# Mutating a nanobody against TusB

The target is the sulfurtransferase complex subunit TusB from Candidatus Methylospira mobilis: MSTLHLLSQPQALEACLSRAEEGDVVLILGAGALVCRHPEKCATRINLQWRVMRDALEMHGITEARLPHSLQCIDYAAFVDLAAAASRCLSWF

The starting binder is a nanobody: QVQLVESGGGLVQAGDSLTLSCAASGRTFSINSMGWFRQHPGKEREFVASILRSDGTTYYADSVKGRFTISRDDVKNMVYLQMNSLKPEDTAVYYCAALVRFPFPGVDEYHWYWGQGTQVTVSS

Structure prediction before any mutation:
């Protein structure tokens, strides 16, 4: 069982990563998408699964095609399925 | 701390309509959203529809858009799923679900609470 981490603010990234464990999922949403302008910060934890909401990328003008392969774009239905499958969800702000 | 009881399932024919109801009790003030999932025979539970408590925003799985409608009654702590134009592929156990928020400094923790499920069977 893994934890789903919701990152809605870019400044919460460090706190999120300090608690994230191997196999956890980090879902980037809202203003958290600003992290995607500098995706190398995500690369420091390659043992995590990375997802980003499509609407968050669109809101901040970030092109999905320019993201690294490891950072997968998802929609709301996929997000809900991830949340329901996780043992818990932590929302960082 | 939250209890959910579904009702309204049954056997119907393709093209029919059916309304599912879910009553929430317990610490309902902590509920962030409510919704419906379904589980087809031999498959994993999948999302159907949800409604946010804060503003009533609704979300639907693509497979049910235009046919299903979720609604709520905040006074009674009820959520409803109106299912129209039912198809045999809608046959599943339908689960009411509540996403409950537990606040902590700097982070919110969320947990799902589930009902026991109600069977919907759509014959051709």

The site combines a target helix (Y76, A77, V80, D81, A83, A84) with a strand (R88 to W92) and the adjoining F93. The binder meets the helix with framework residues F37, F47 and W114, CDR2 residues S50 and Y59, and CDR3 residue W112. Its CDR3 positions 107 to 110 run alongside the strand.

All structures and binding outcomes here come from computation rather than experiment. Numbering is sequential along each chain, not an antibody scheme. Each trial mutates the best design so far, initially the starting binder, and is compared with it.

## Trial 1: D108I

Problem: Judge the D108I variant in CDR3: does binding to the target drop?

Solution: Yes, it is predicted to drop. Aspartate and isoleucine both form a backbone hydrogen bond with target S91 and rest against target F93, so the contacts leave the loss unexplained. D108 stays.

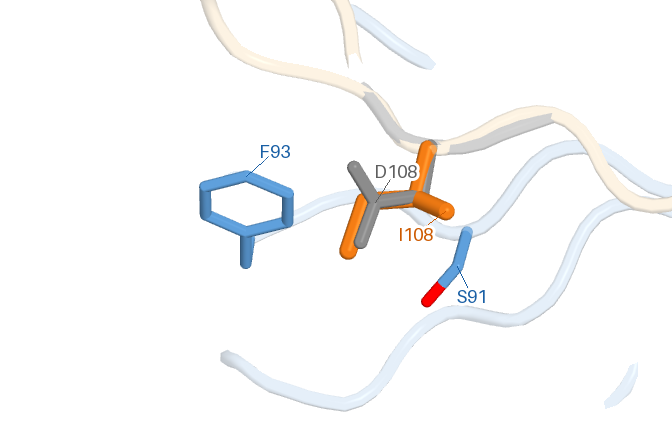
D108I beside target S91 and F93, with the old side chain gray, the new one orange and target residues blue. Throughout, dashed lines are the polar contacts of just the one model drawn; some don't hold up in repeat predictions, and the text doesn't count them.

## Trial 2: W112V

Problem: Is there any binding penalty from W112V in CDR3?

Solution: Yes, a large predicted penalty. Tryptophan covers target V80, A83 and A84 and hydrogen-bonds to the A83 backbone, while the valine variant cannot be placed reliably. This design seems to depend on the big ring to grip the helix, and W112 stays.

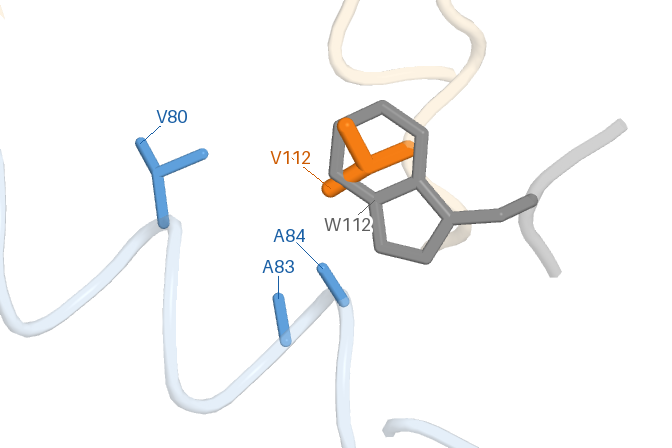
W112V with target V80, A83 and A84.

## Trial 3: S50H, L99F and D108I

Problem: Would the binder bind better or worse after S50H in CDR2 plus L99F and D108I in CDR3?

Solution: Better, by prediction. H50 gives up serine's hydrogen bond and only grazes target Y76, while I108 keeps aspartate's contacts. F99 reaches target A83 and C89, where leucine made no lasting contact. Its ring may fill a gap between helix and strand, though the trial cannot apportion credit. All three mutations are carried forward.

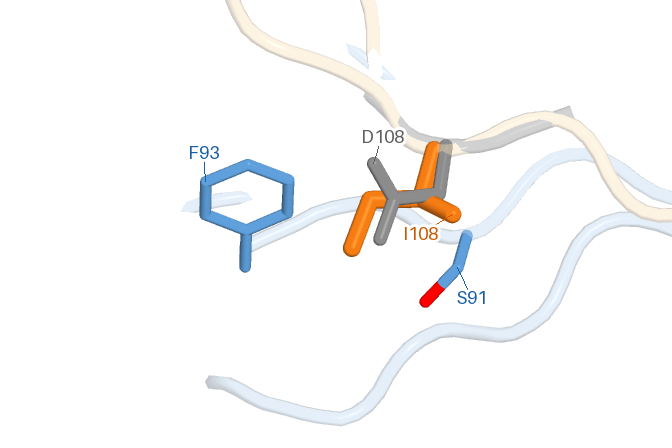
D108I with target S91 and F93.

## Trial 4: H50F, Y59Q and Y110K

Problem: Consider H50F and Y59Q in CDR2 with Y110K in CDR3: does binding drop?

Solution: Yes, predicted binding falls steeply, and no dependable pose emerges. Beforehand, H50 brushes target Y76, Y59 packs against it, and Y110 lies on target S91 with a backbone hydrogen bond to C89. Replacing both tyrosines with flexible polar residues may weaken both sides of the site. The variant is discarded.

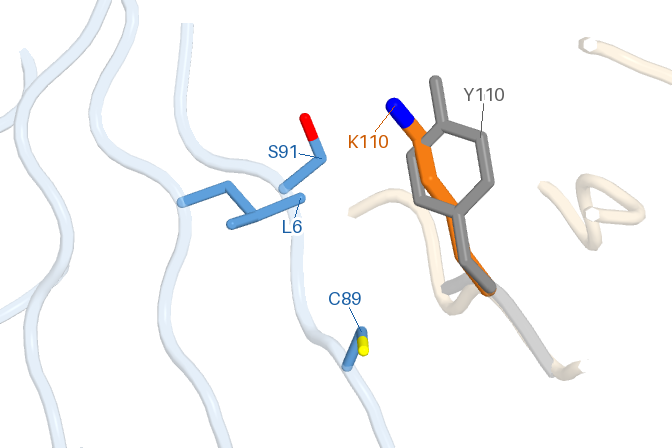
Y110K with target L6, C89 and S91.

## Trial 5: Y110I

Problem: Does Y110I alone carry a binding penalty?

Solution: Yes, a heavy one is predicted. Isoleucine keeps the backbone bond to target C89 but packs against C89 instead of S91. The binder's H50 gains packing on target Y76, yet its F99 loses target A83 and C89. A side chain branched next to the backbone may fit poorly here and unsettle F99. Y110 stays.

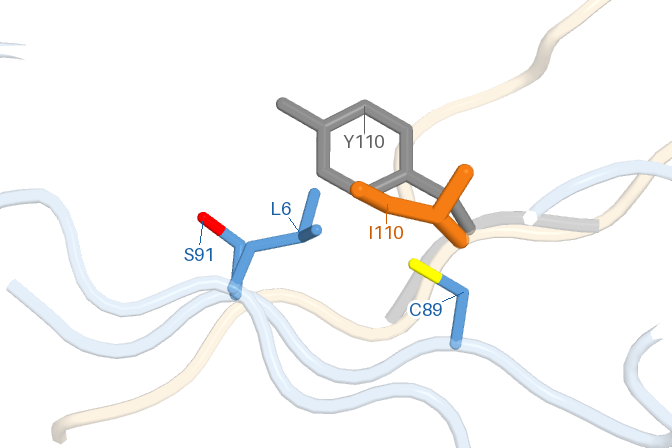
Y110I with target L6, C89 and S91.

## Trial 6: L52F, I108L and E109L

Problem: Would the binder bind better or worse after L52F in CDR2 with I108L and E109L in CDR3?

Solution: Worse, the prediction says. F52 leans on target Y76, which leucine hardly reached, and L108 matches isoleucine's contacts. L109 still touches target L90 but trades glutamate's salt bridge to target R88 for packing. Losing that charge pair may contribute, though it is not tested alone. None is kept.

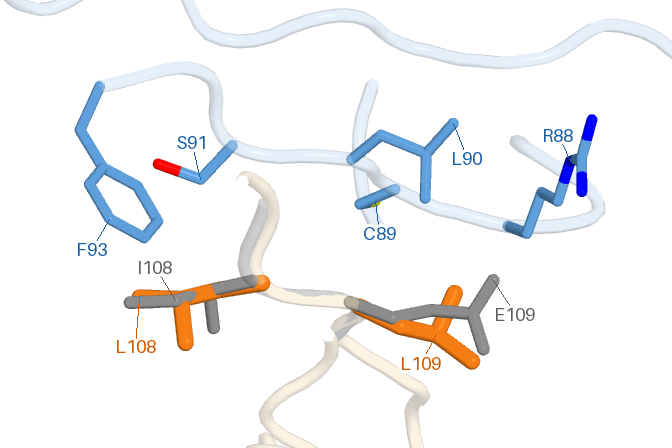
I108L and E109L along target R88, C89, L90, S91 and F93.

## Trial 7: Y59F and Y110L

Problem: Judge the variant with Y59F and Y110L: does binding drop?

Solution: No, it is predicted to hold about steady. F59 packs on target Y76 as tyrosine did, and L110 keeps the backbone bond to target C89 while leaving S91. The binder's H50 gains packing on Y76, and its F47 loses a backbone hydrogen bond to target D81. Leucine branches farther out than isoleucine, which may explain its tolerance at 110. Both tyrosines stay.

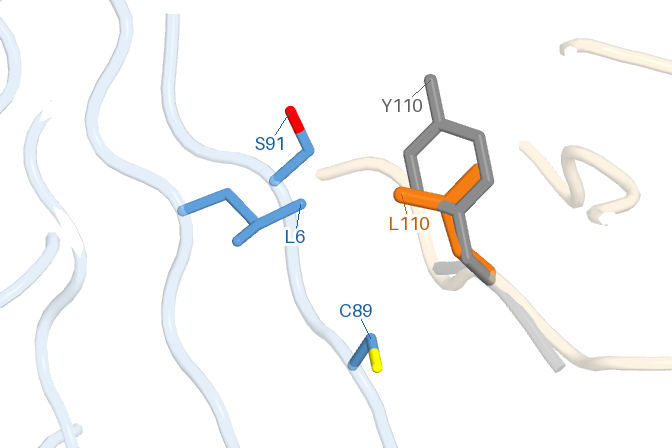
Y110L with target L6, C89 and S91.

## Trial 8: G106K

Problem: Any binding penalty from G106K in CDR3?

Solution: None is predicted, and no bonus either. Glycine and lysine both merely skim target W92 and F93, suggesting that this position lies at the rim, with room for a long charged side chain. G106 stays.

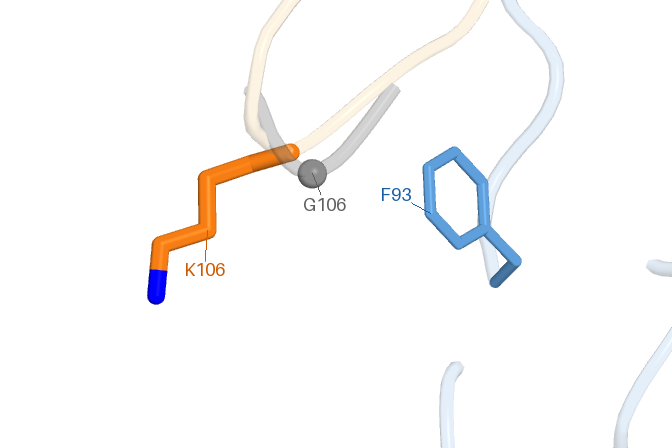
G106K near target F93.

## Trial 9: Y59S and I108P

Problem: Would the binder bind better or worse after Y59S and I108P?

Solution: Much worse, as modelled, with no trustworthy pose. Serine removes the ring that lay against target Y76. Isoleucine touched target F93 and paired with the S91 backbone, and proline, which lacks an amide hydrogen, may disrupt that pairing. Either could be responsible, and neither is kept.

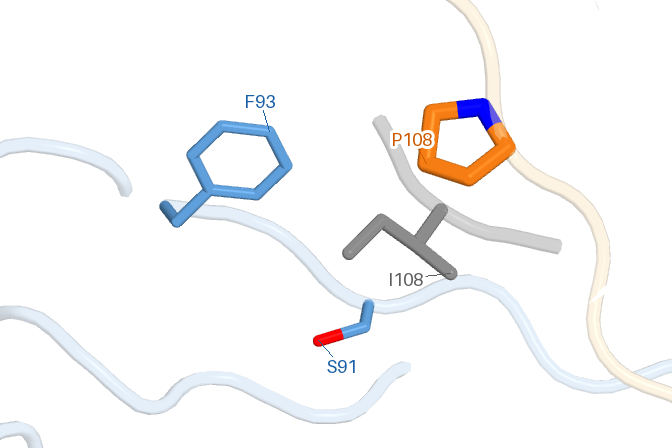
I108P with target S91 and F93, the variant laid onto the earlier design's pose.

## Trial 10: Y59V and Y110V

Problem: Take Y59V together with Y110V: does binding drop?

Solution: Yes, sharply in the prediction, and the binder's placement is uncertain. The tyrosines covered target Y76 and S91, which short valines may fail to reach. Valine at 110 also shares isoleucine's branching beside the backbone. Both mutations are dropped.

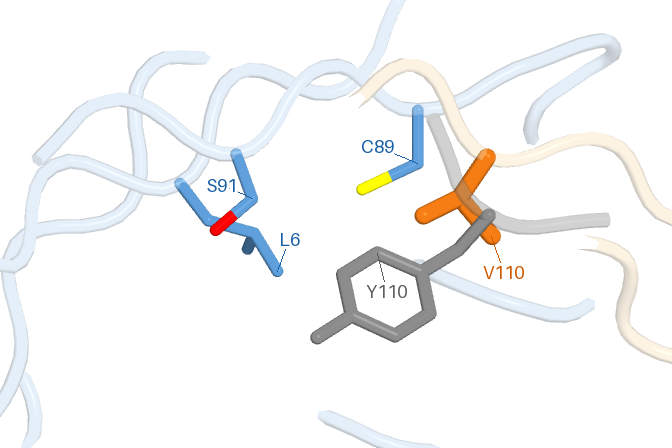
Y110V with target L6, C89 and S91.

## Trial 11: F29S and W112V

Problem: Is there a binding penalty from F29S in CDR1 combined with W112V?

Solution: None; a bonus is predicted. Position 29 has no stable target contact either way. V112 touches only target A84, giving up tryptophan's V80 and A83 contacts and its hydrogen bond. The binder's F99 shifts from target C89 to A84, and its H50 packs on target Y76.

Unlike in trial 2, F99 is present and may take over tryptophan's role on the helix, although the share due to F29S is unknown. Both mutations join the best design so far.

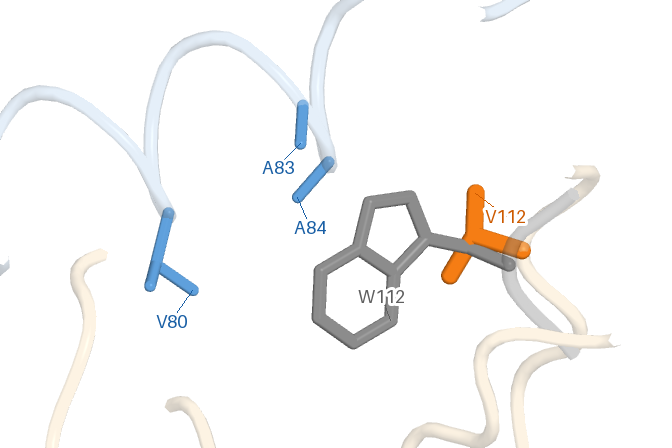
W112V with target V80, A83 and A84.

## Trial 12: Y59F

Problem: Would the binder bind better or worse after Y59F alone?

Solution: Neither; predicted binding is similar. Both rings pack against target Y76, so the hydroxyl appears dispensable. Y59 stays.

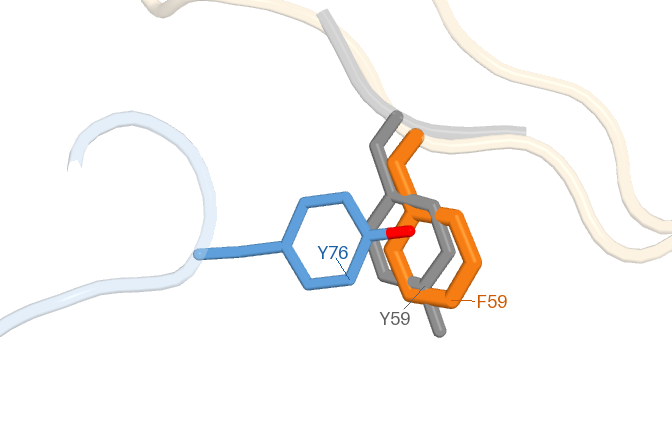
Y59F with target Y76.

## Trial 13: I108H and V112W

Problem: Judge the variant with I108H and V112W: does binding drop?

Solution: Yes, a drop is predicted. H108 preserves the contacts with target S91 and F93. W112 regains target V80, A83 and the hydrogen bond, while the binder's F99 moves from target A84 back to C89. The rings of F99 and W112 may compete for the helix, though histidine could also be the cost. Neither mutation is kept.

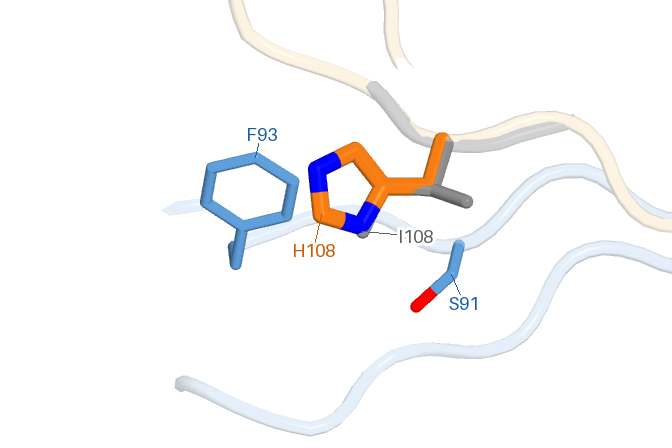
I108H with target S91 and F93.

## Trial 14: Y59M, F99I and I108N

Problem: Any binding penalty from Y59M, F99I and I108N together?

Solution: Yes, a severe one is computed. M59 still touches target Y76, but I99 loses phenylalanine's hold on target V80, A83 and A84. N108 keeps the bond to target S91 and leaves F93, whose backbone now pairs with binder G106. Binder F47 loses target A77 and D81, and binder H50 loses its Y76 packing. With no large ring at 99 or 112, the helix is plausibly left poorly covered. The variant is discarded.

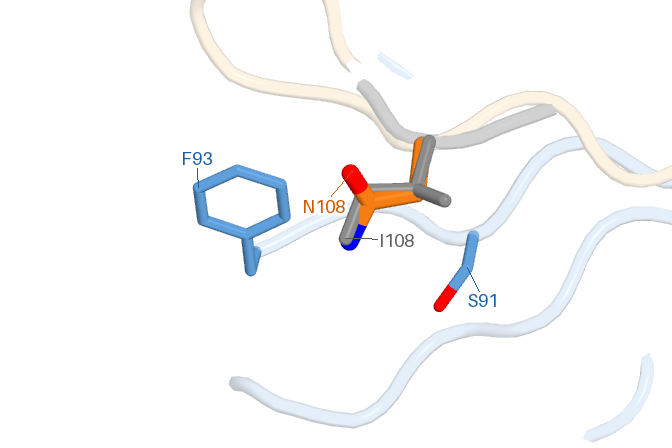
I108N with target S91 and F93.

## Trial 15: I108A and Y110R

Problem: Would the binder bind better or worse after I108A and Y110R?

Solution: Far worse, by prediction. A108 retains isoleucine's contacts. R110 keeps tyrosine's packing and backbone bond with target C89, reaches target L6, and hydrogen-bonds to target S91 instead of packing on it. Binder G106 pairs with the target F93 backbone, and binder E109 regains its salt bridge to target R88, absent from the best design so far. These added contacts do not explain the loss, though placing a charge against nonpolar residues may be costly. Neither mutation is kept.

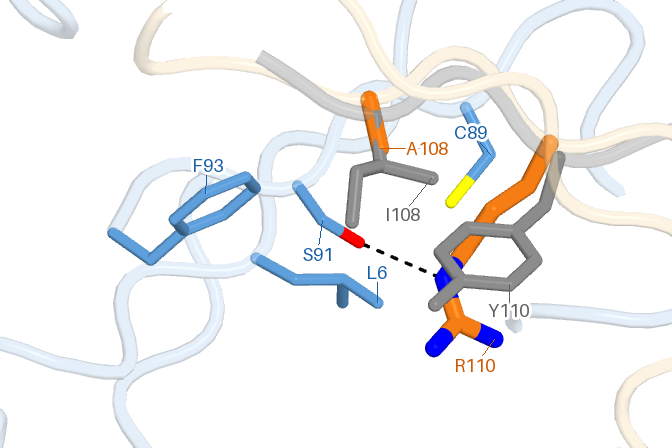
I108A and Y110R with target L6, C89, S91 and F93.

## Trial 16: F104R

Problem: Consider F104R in CDR3: does binding drop?

Solution: No, it is predicted to climb. Neither phenylalanine nor arginine touches the target consistently, so contacts offer no explanation, and any effect on loop shape or charge is conjecture. F104R is kept.

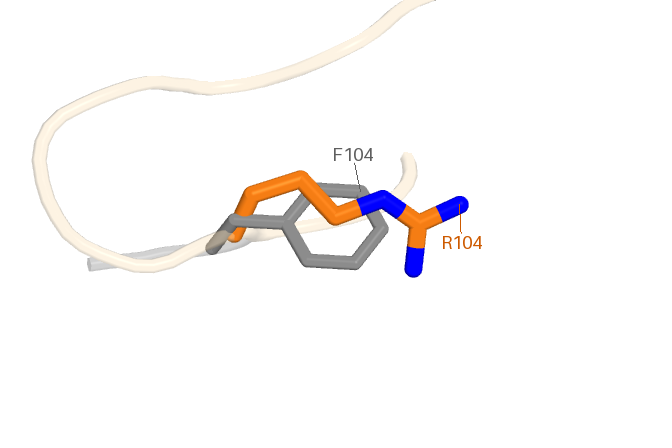
Close-up of F104R, with no target residue near enough to be drawn.

## The resulting design

The best design overall carries F29S, S50H, L99F, F104R, D108I and W112V. It is predicted to bind far better than the starting nanobody, with a confidently modelled interface.

Its sequence is: QVQLVESGGGLVQAGDSLTLSCAASGRTSSINSMGWFRQHPGKEREFVAHILRSDGTTYYADSVKGRFTISRDDVKNMVYLQMNSLKPEDTAVYYCAAFVRFPRPGVIEYHVYWGQGTQVTVSS

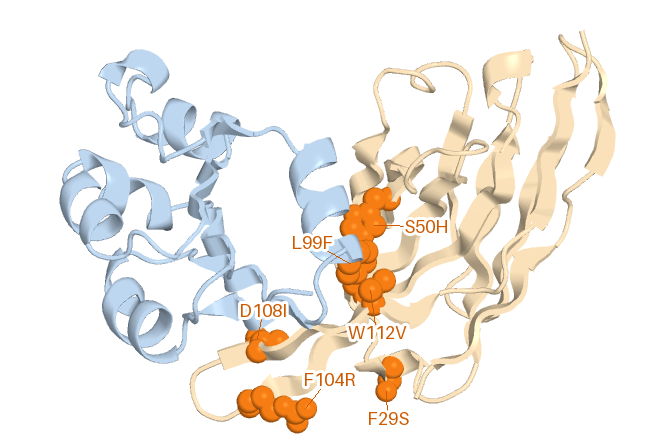
The whole complex, with the target pale blue, the binder pale orange and side chains that differ from the start as orange spheres.

## What this target wants from a binder

On the target helix, the predictions favor nonpolar cover for V80, A83 and A84. Binder F99 supplies it, supported by F37, F47, W114 and a small V112. Target Y76 is met by binder F47, by H50, which ends up both packing and hydrogen-bonding, and by a ring at 59, where tyrosine and phenylalanine do about equally well.

On the target strand, they favor backbone pairing of binder 108 with S91 and binder 110 with C89. Binder V107 covers target L90 to W92, I108 touches F93, E109 touches L90, and H111 rests on R88, with no salt bridge needed. Position 110 suits tyrosine and appears to tolerate leucine. Away from the interface, the favored design has serine at 29 and arginine at 104.

The predictions argue against isoleucine at 110 and against leaving both 99 and 112 without a large ring. On the weaker evidence of combined mutations, they also disfavor valine or a positive charge at 110, proline at 108 and nonaromatic residues at 59.